Biochemist: Which residue stands out at this site on the T4 bacteriophage base plate protein?

Structural biologist: A glutamate on one of the target's helices, approached by both CDR1 and CDR3 of the starting nanobody. All the structures and binding effects here are computed estimates that no experiment has tested.

Biochemist: The target sequence is: MRTEATALREVPLAPPPSTTHRTYEFELPIGVYDDEGRLHRHGMLRKMTGRDEAILADPQNQRNGGKLVTELLASCIVGLGELKSTGPSVVAEMYSADRNYLLLRLRGATFGNELQASYKCPSCGHSHEVTEELDALPVRRMPEEESAGEIRIRLEDGYIDNQGVAHHAMVMRLPTGADESAVAPQMRKNASLGKNALLARCLKSLGDVPQHRLNAIGPKLLAELTMTDRRLIDRALNSAAPGVDLIRALECPACGHEFKASLDLSHFLALD

The starting binder, a VHH of 112 residues, is: EVQLVESGGGLVQAGGSLRLSCVASGITLSRLSTAWYRQPPGNERDWVATIEHGKPDYADSVKGRFTVSRDNAKNTLYLQMNSLEPEDTATYYCWDDLHRIWGQGTLVTVSS

Backbone model:
Amino acid sequence: MRTEATALREVPLAPPPSTTHRTYEFELPIGVYDDEGRLHRHGMLRKMTGRDEAILADPQNQRNGGKLVTELLASCIVGLGELKSTGPSVVAEMYSADRNYLLLRLRGATFGNELQASYKCPSCGHSHEVTEELDALPVRRMPEEESAGEIRIRLEDGYIDNQGVAHHAMVMRLPTGADESAVAPQMRKNASLGKNALLARCLKSLGDVPQHRLNAIGPKLLAELTMTDRRLIDRALNSAAPGVDLIRALECPACGHEFKASLDLSHFLALD
Amino acid sequence: EVQLVESGGGLVQAGGSLRLSCVASGITLSRLSTAWYRQPPGNERDWVATIEHGKPDYADSVKGRFTVSRDNAKNTLYLQMNSLEPEDTATYYCWDDLHRIWGQGTLVTVSS
């Protein structure tokens, strides 16, 4: 009987790329499907360079965070599985969870894995800084054999259609970069409306509502849901989704209040 | 100009076959979810087939007779329709879920 007692190395991994380095391996939490339905998760990215600074500074990209992330990641991904291309069209269709994971990996590769984050106590209002270790953040990974990117929610109040029938069984796909790009202008003006627009784009089914009606009236349908049901949707997306766990458990240094806060990725790519 | 254009419709006898094409321009067809719908005369638009993550799925009424596929090099979604029945008579539409756009449709008429 043989047990693994230590990190014994029987065969080295590929030789270190020290002579050709500037690439960093990654494994996506969800992955990208090819035309045969095969899932590709392993890839390589490079550090950001001055060329990528031009991407970050472009006014069109600055006005649309989803587009910005797409252009930046497409520039920095060297390869992903056996995909022939990782250009903007492929990156735009990646799940937001994979894109956020890659942004953290890219930030870590380029500037190091320590990030100073500021959090405000919801009880006393004191702001404090925490050094976050980006490579230590937990990652929830999707099992390879499961259907990618779906979350099932049982609505409490449901959607009442024009015939008075209540619909409770909701299926949503996880958001993608294209969804982020599409809602970015609305998200900048009103985060609540932007989030609602994002959810509407992700709605796959709701009870027996015909799919063509969901495609046509999804935004109106979501606007009619009770806040009780909206919170159920939010919890399902936050607790079940694969990706980097951005929810941090904190204790206020001023008053001792324990709280949870989300690590905000929106300013990580600004050249602070 | 962003658009989806269907073609390949026409008149065919029951038992016959047709292949519909949907060519995208101005965008790359979504690999997440693209679909075919049909609207029979005087009725609402019904789901026919979807490719999602490279995996096809079909309405019960067309399983085993219809095949959805795509050709990325041509930016085209296909619907192969075999063993056509008069009930398959409809205008067929292409839908790209990610970009949320419809094609203009192509008419299929299946005669007895």

I number each chain sequentially, without an antibody scheme, which makes that glutamate E93. The template is the best design so far, and each mutant is made from it and compared with it. How do you rate G54K: does it help, hurt or make no difference?

Structural biologist: It is predicted to hurt. The binder's G54, in CDR2, only grazes target D35 and G37. Lysine hydrogen-bonds to the backbone of D35 and rests against target E36 and G37, but the neighboring binder residue H53 loses its hydrogen bond to target Y95. The added side chain may nudge the loop out of place, costing more than it gains.

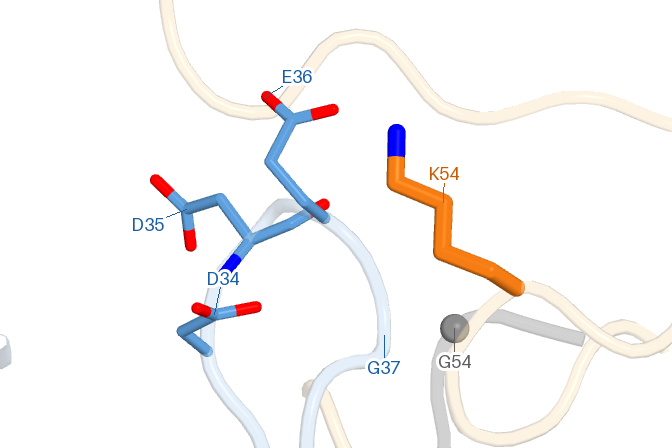
G54K beside target D34, D35, E36 and G37, with the old side chain in gray, the new one in orange and the target's residues in blue. These views use one predicted model apiece and draw its polar contacts as dashes; the discussion ignores those that don't recur across predictions.

Biochemist: What is the expected outcome of H53F relative to the template?

Structural biologist: Binding is likely to be much impaired. In CDR2, H53 lies against target Y33 and hydrogen-bonds to target Y95. With phenylalanine, the binder has no reliable modeled placement. The ring is still aromatic but lacks histidine's nitrogens, so I infer that this spot needs polarity as well as a flat surface.

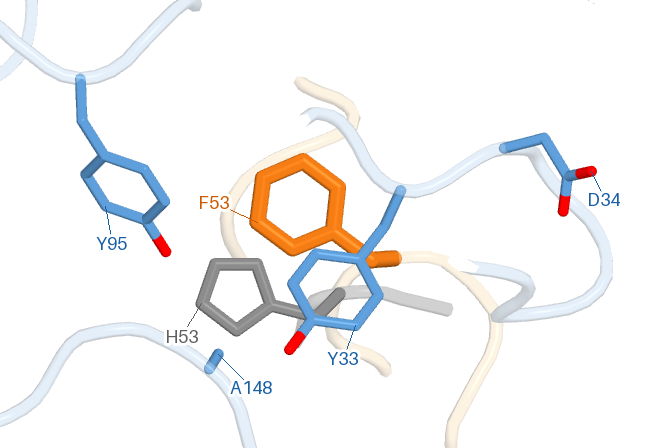
H53F with target Y33, D34, Y95 and A148.

Biochemist: Does R31K make a better binder or a worse one?

Structural biologist: A worse one, by prediction. R31 in CDR1 forms a salt bridge with target D35 and a backbone hydrogen bond with target E93. Lysine keeps the salt bridge, but the link to E93 disappears. Positive charge alone seems insufficient, and arginine's longer reach and broad guanidinium group may let the residue serve both partners.

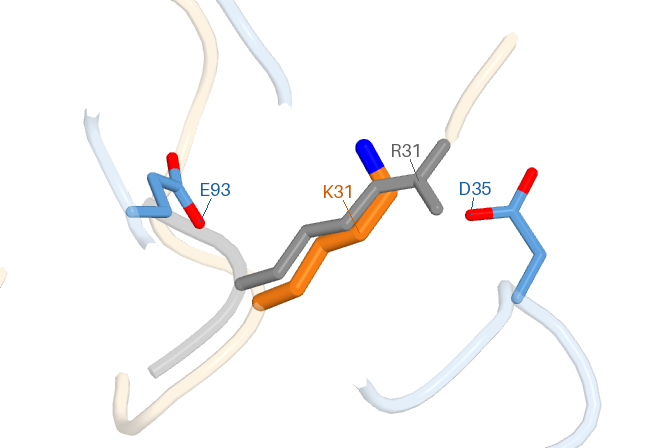
R31K with target D35 and E93.

Biochemist: Does S30D help or hurt?

Structural biologist: It hurts badly in the prediction. S30, also in CDR1, makes only glancing contact with target E93, and the aspartate mutant finds no convincing binding position. Repulsion between carboxylates is one possibility, but so is a poor fit for anything larger than serine.

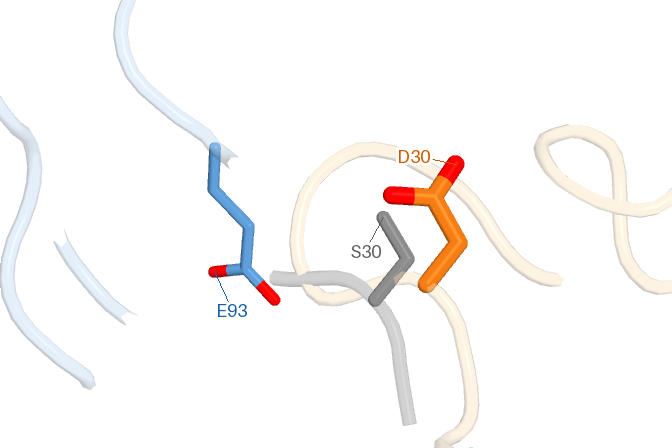
S30D next to target E93.

Biochemist: Is it fair to say that W95T outperforms the template?

Structural biologist: No, it is predicted to fall far short. The binder's W95, at the base of CDR3, leans on N215 in a target helix. With threonine, the complex cannot be modeled with confidence. A small branched side chain cannot replace the broad indole surface, which may also support CDR3 itself.

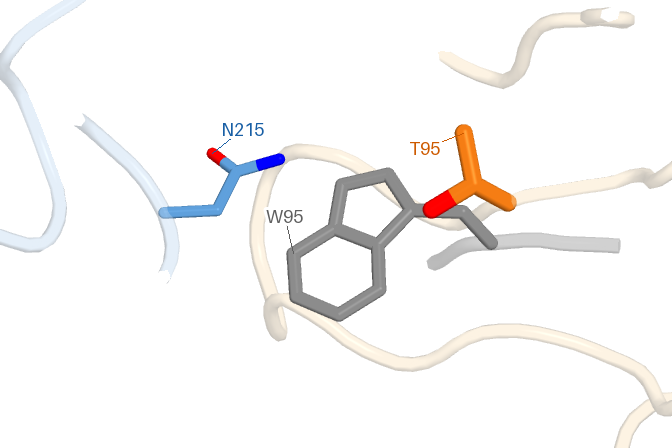
W95T next to target N215.

Biochemist: Does G54Y favor binding or disfavor it?

Structural biologist: The prediction is that it disfavors it. Where glycine hardly meets the target, tyrosine lies against its E36 and G37. That extra contact does not explain the decline. Since lysine also does worse, CDR2 may need glycine's backbone freedom or its lack of bulk.

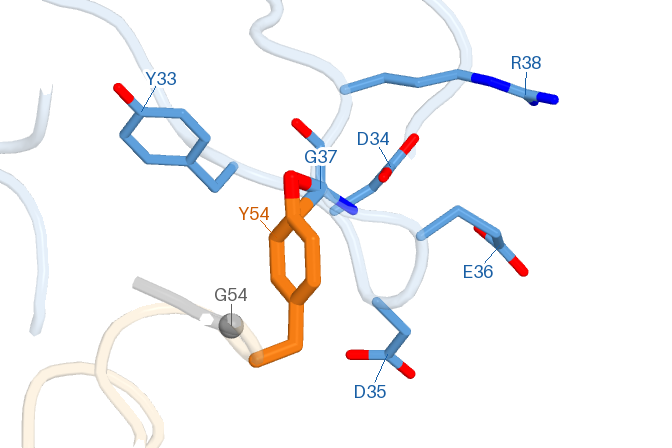
G54Y alongside target Y33, D34, D35, E36, G37 and R38.

Biochemist: How would you rate S30R?

Structural biologist: It is expected to hurt severely. Serine just brushes target E93, and arginine could in principle pair with that glutamate, yet no dependable binding arrangement emerges. Both charges now fare poorly at this CDR1 position, so simple repulsion cannot be the whole explanation.

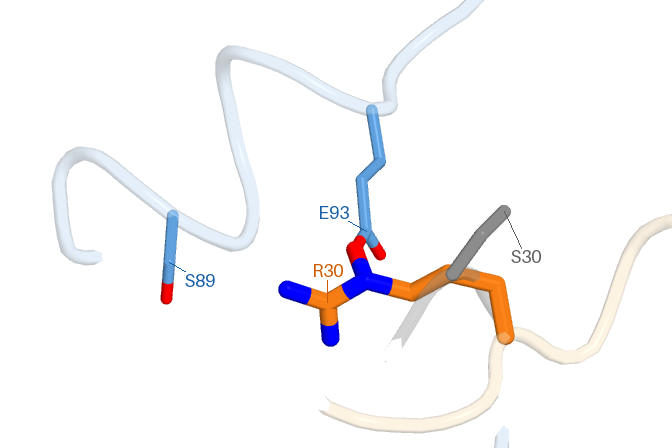
S30R with target S89 and E93.

Biochemist: What should I expect from R100Y against the template?

Structural biologist: Probably much weaker binding. R100 in CDR3 rests against target R201, despite their like charges, and hydrogen-bonds to the backbone of target N215. Tyrosine removes the apparent charge conflict, but the mutant's position on the target becomes uncertain. Arginines can stack on one another, and that packing and the hydrogen bond may outweigh the repulsion.

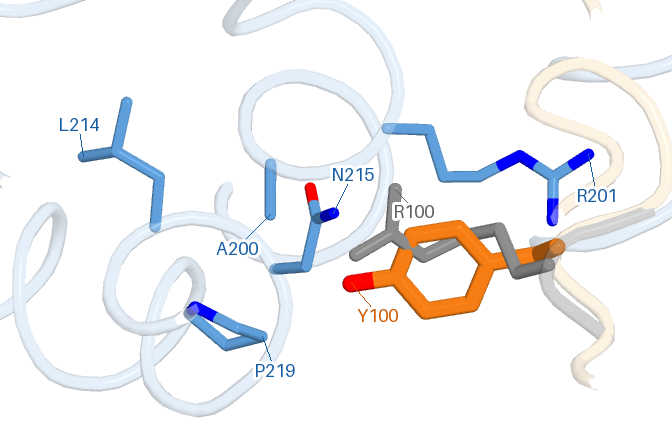
R100Y among target A200, R201, L214, N215 and P219.

Biochemist: Is the binder better or worse with R100P?

Structural biologist: Far worse in the calculations, again without a trustworthy model of the complex. Proline has neither the reach to lie along target R201 nor a donor for the N215 backbone, and it constrains the loop. Taken with tyrosine, it suggests that this position suits a long, flexible, polar side chain.

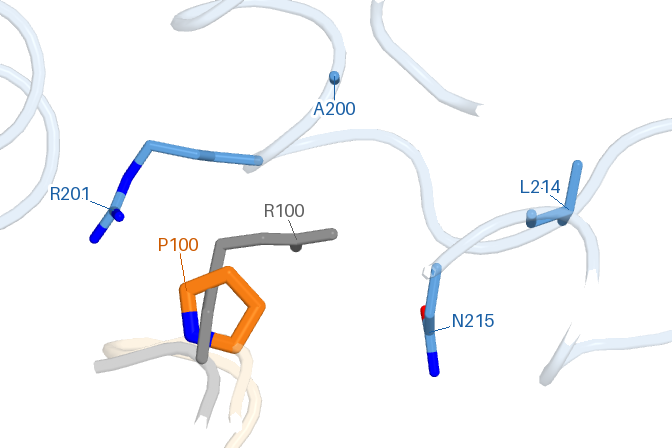
R100P among target A200, R201, L214 and N215.

Biochemist: Does L98W help or hurt?

Structural biologist: It is predicted to hurt a great deal. L98 in CDR3 nestles against target E93 and A178 and makes a backbone hydrogen bond with target R201. The tryptophan mutant settles into no credible position. The indole is probably too large for the space between those target helices.

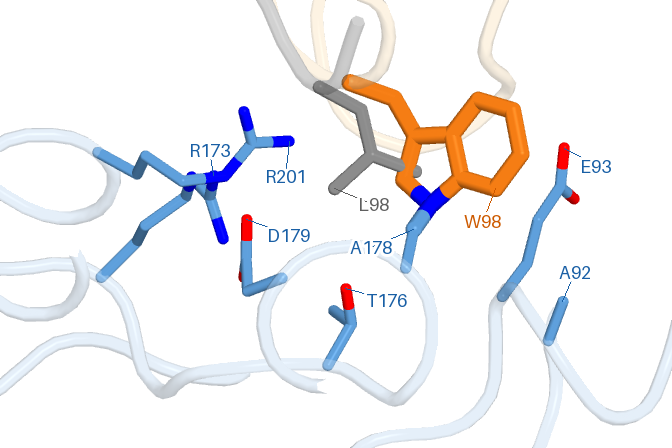
L98W surrounded by target A92, E93, R173, T176, A178, D179 and R201.

Biochemist: Would I be right that E52D outperforms the template?

Structural biologist: No, it is expected to underperform. E52 in CDR2 forms a salt bridge with target K204 while sitting near the like charge of target E150. Aspartate keeps both relationships, so the contacts don't account for the difference. Its shorter side chain may make the bridge less comfortable.

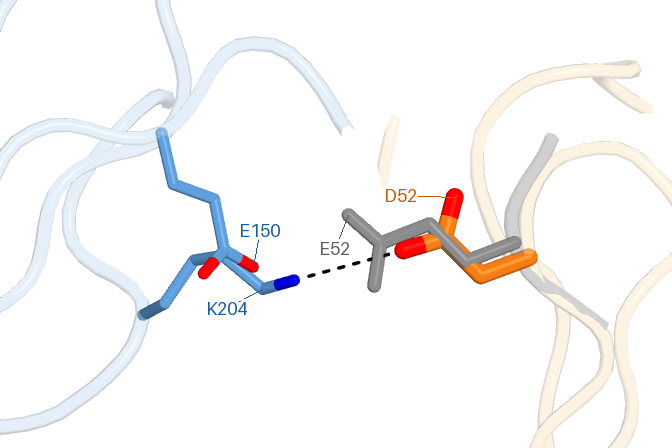
E52D with target E150 and K204.

Biochemist: Is S30K favorable or unfavorable for binding?

Structural biologist: Strongly unfavorable, as modeled. Serine's light touch on target E93 gives way to a complex with no well-defined arrangement. Aspartate, arginine and lysine are all charged and all larger than serine, so I infer a preference for something small and neutral, though size and charge cannot be separated here.

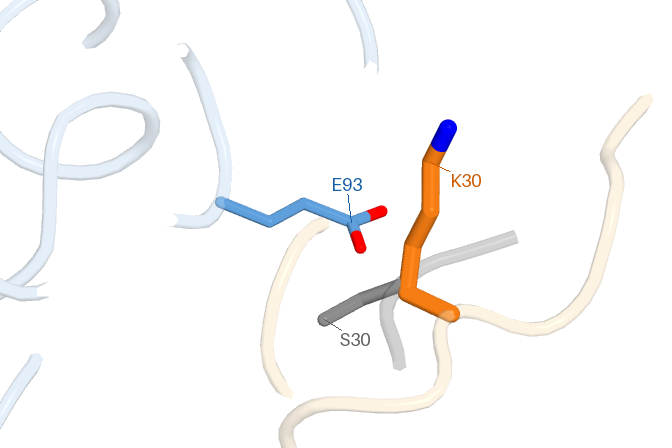
S30K next to target E93.

Biochemist: Rate L32H: helpful, harmful or neutral?

Structural biologist: Helpful, according to the prediction. L32 in CDR1 packs only against target T176. Histidine keeps that contact, extends to target E93 and Y95, and hydrogen-bonds to the E93 backbone. A ring that can both pack and hydrogen-bond seems to suit this partly polar patch better than a hydrocarbon does. The L32H mutant becomes the template.

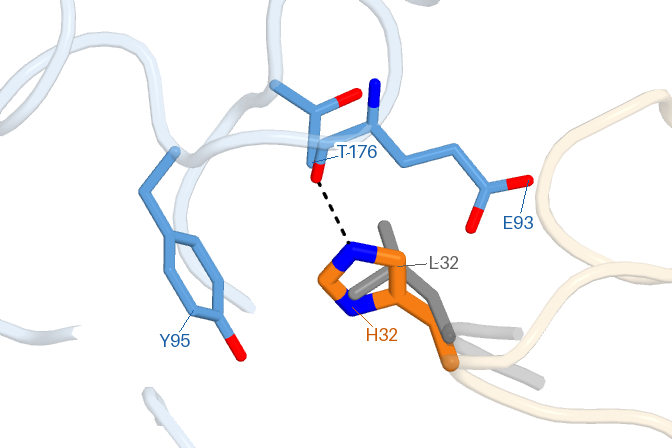
L32H with target E93, Y95 and T176.

Biochemist: What is the expected outcome of D97W on that template?

Structural biologist: Binding is likely to be greatly impaired. D97 in CDR3 forms a salt bridge with R173 on a target strand. Tryptophan gives that up and lies against target K204 and Q211 instead. The binder's R100 also rearranges, exchanging its hydrogen bond to the target's N215 backbone for bonds to the N215 side chain and the backbones of A200 and R201. The new contacts apparently cannot make up for the lost charge pair.

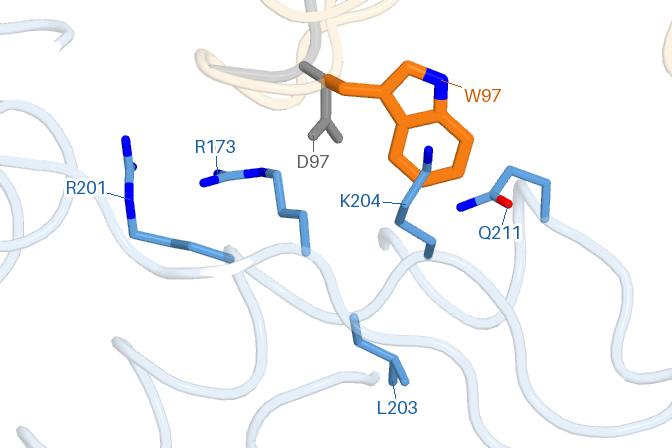
D97W with target R173, R201, L203, K204 and Q211.

Biochemist: Does L98V give a better binder or a worse one?

Structural biologist: A better one, by prediction. In this template, L98 touches target E93, T176 and A178. Valine loses that packing but retains the backbone hydrogen bond with target R201. Elsewhere in the binder, S30 gains a hydrogen bond to target E93, while R100 loses its bond to the target's N215 backbone. A smaller side chain may relieve crowding and let CDR1 settle against E93, which would also fit the poor result with tryptophan. The template now carries L32H+L98V.

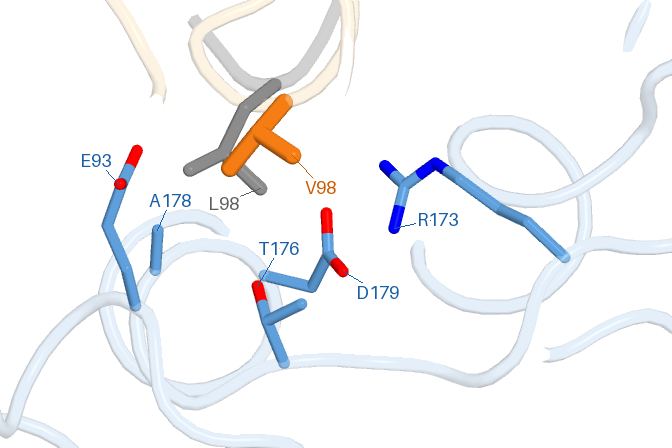
L98V with target E93, R173, T176, A178 and D179.

Biochemist: On this template, does G54Y help or hurt?

Structural biologist: It is predicted to hurt, and by a wide margin. G54 now only skims target G37, and with tyrosine the binder can no longer be placed reliably. The same mutation causes a more moderate decline on the starting sequence, so the present fit may leave CDR2 even less able to accommodate a large side chain.

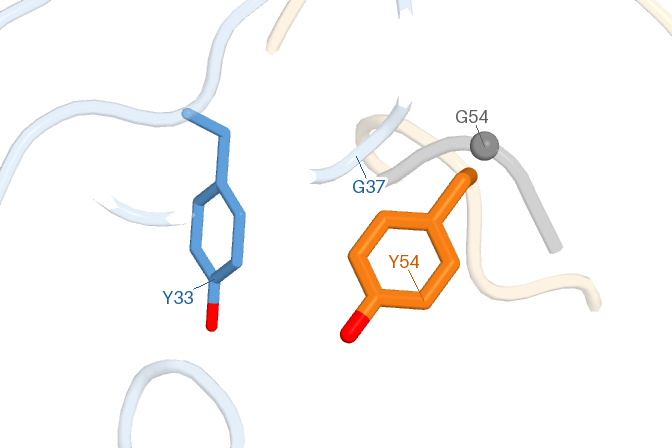
G54Y with target Y33 and G37.

Biochemist: Which design is best overall?

Structural biologist: L32H+L98V, which is predicted to bind far better than the starting nanobody, although confidence in its modeled interface is only moderate. Its sequence is: EVQLVESGGGLVQAGGSLRLSCVASGITLSRHSTAWYRQPPGNERDWVATIEHGKPDYADSVKGRFTVSRDNAKNTLYLQMNSLEPEDTATYYCWDDVHRIWGQGTLVTVSS

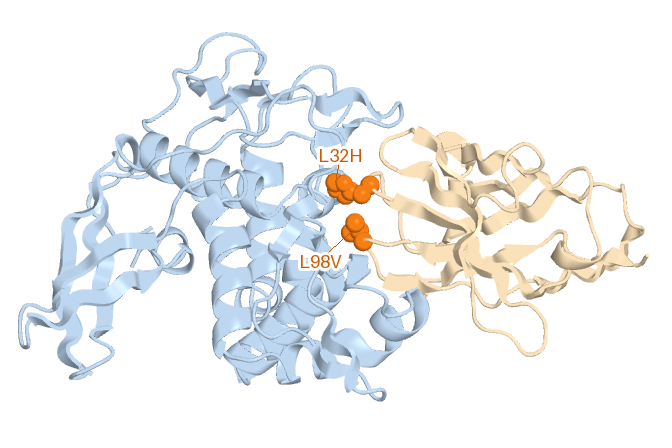
The whole final complex, with the target in pale blue, the binder in pale orange and the side chains changed by L32H+L98V as orange spheres.

Biochemist: So what does this target want from a binder?

Structural biologist: The predictions favor a CDR1 that gathers polar contacts around target E93. That means a small, neutral S30 to hydrogen-bond to it, R31 to reach both it and target D35, and H32 to pack and hydrogen-bond at E93 and target Y95.

In CDR2, they favor a full-length acidic side chain at 52 for target K204, a polar ring at 53 against target Y33, and glycine at 54. In CDR3, they favor aspartate at 97 for target R173, a compact hydrophobic residue at 98 with its backbone bond to target R201, and arginine at 100 lying along R201. The binder's W95 also seems worth keeping, although its contact with target N215 is absent from the final model. Framework residues E44 and N72 meet target H212 and D35, respectively, but no mutant probes them.

The things to avoid are charged side chains at binder position 30, bulk at 54 or 98, and giving up a salt bridge or hydrogen bond for aromatic packing. Even conservative swaps at 31 and 52 carry a predicted cost. In these models, a snug fit with well-placed polar groups counts for more than added contact surface.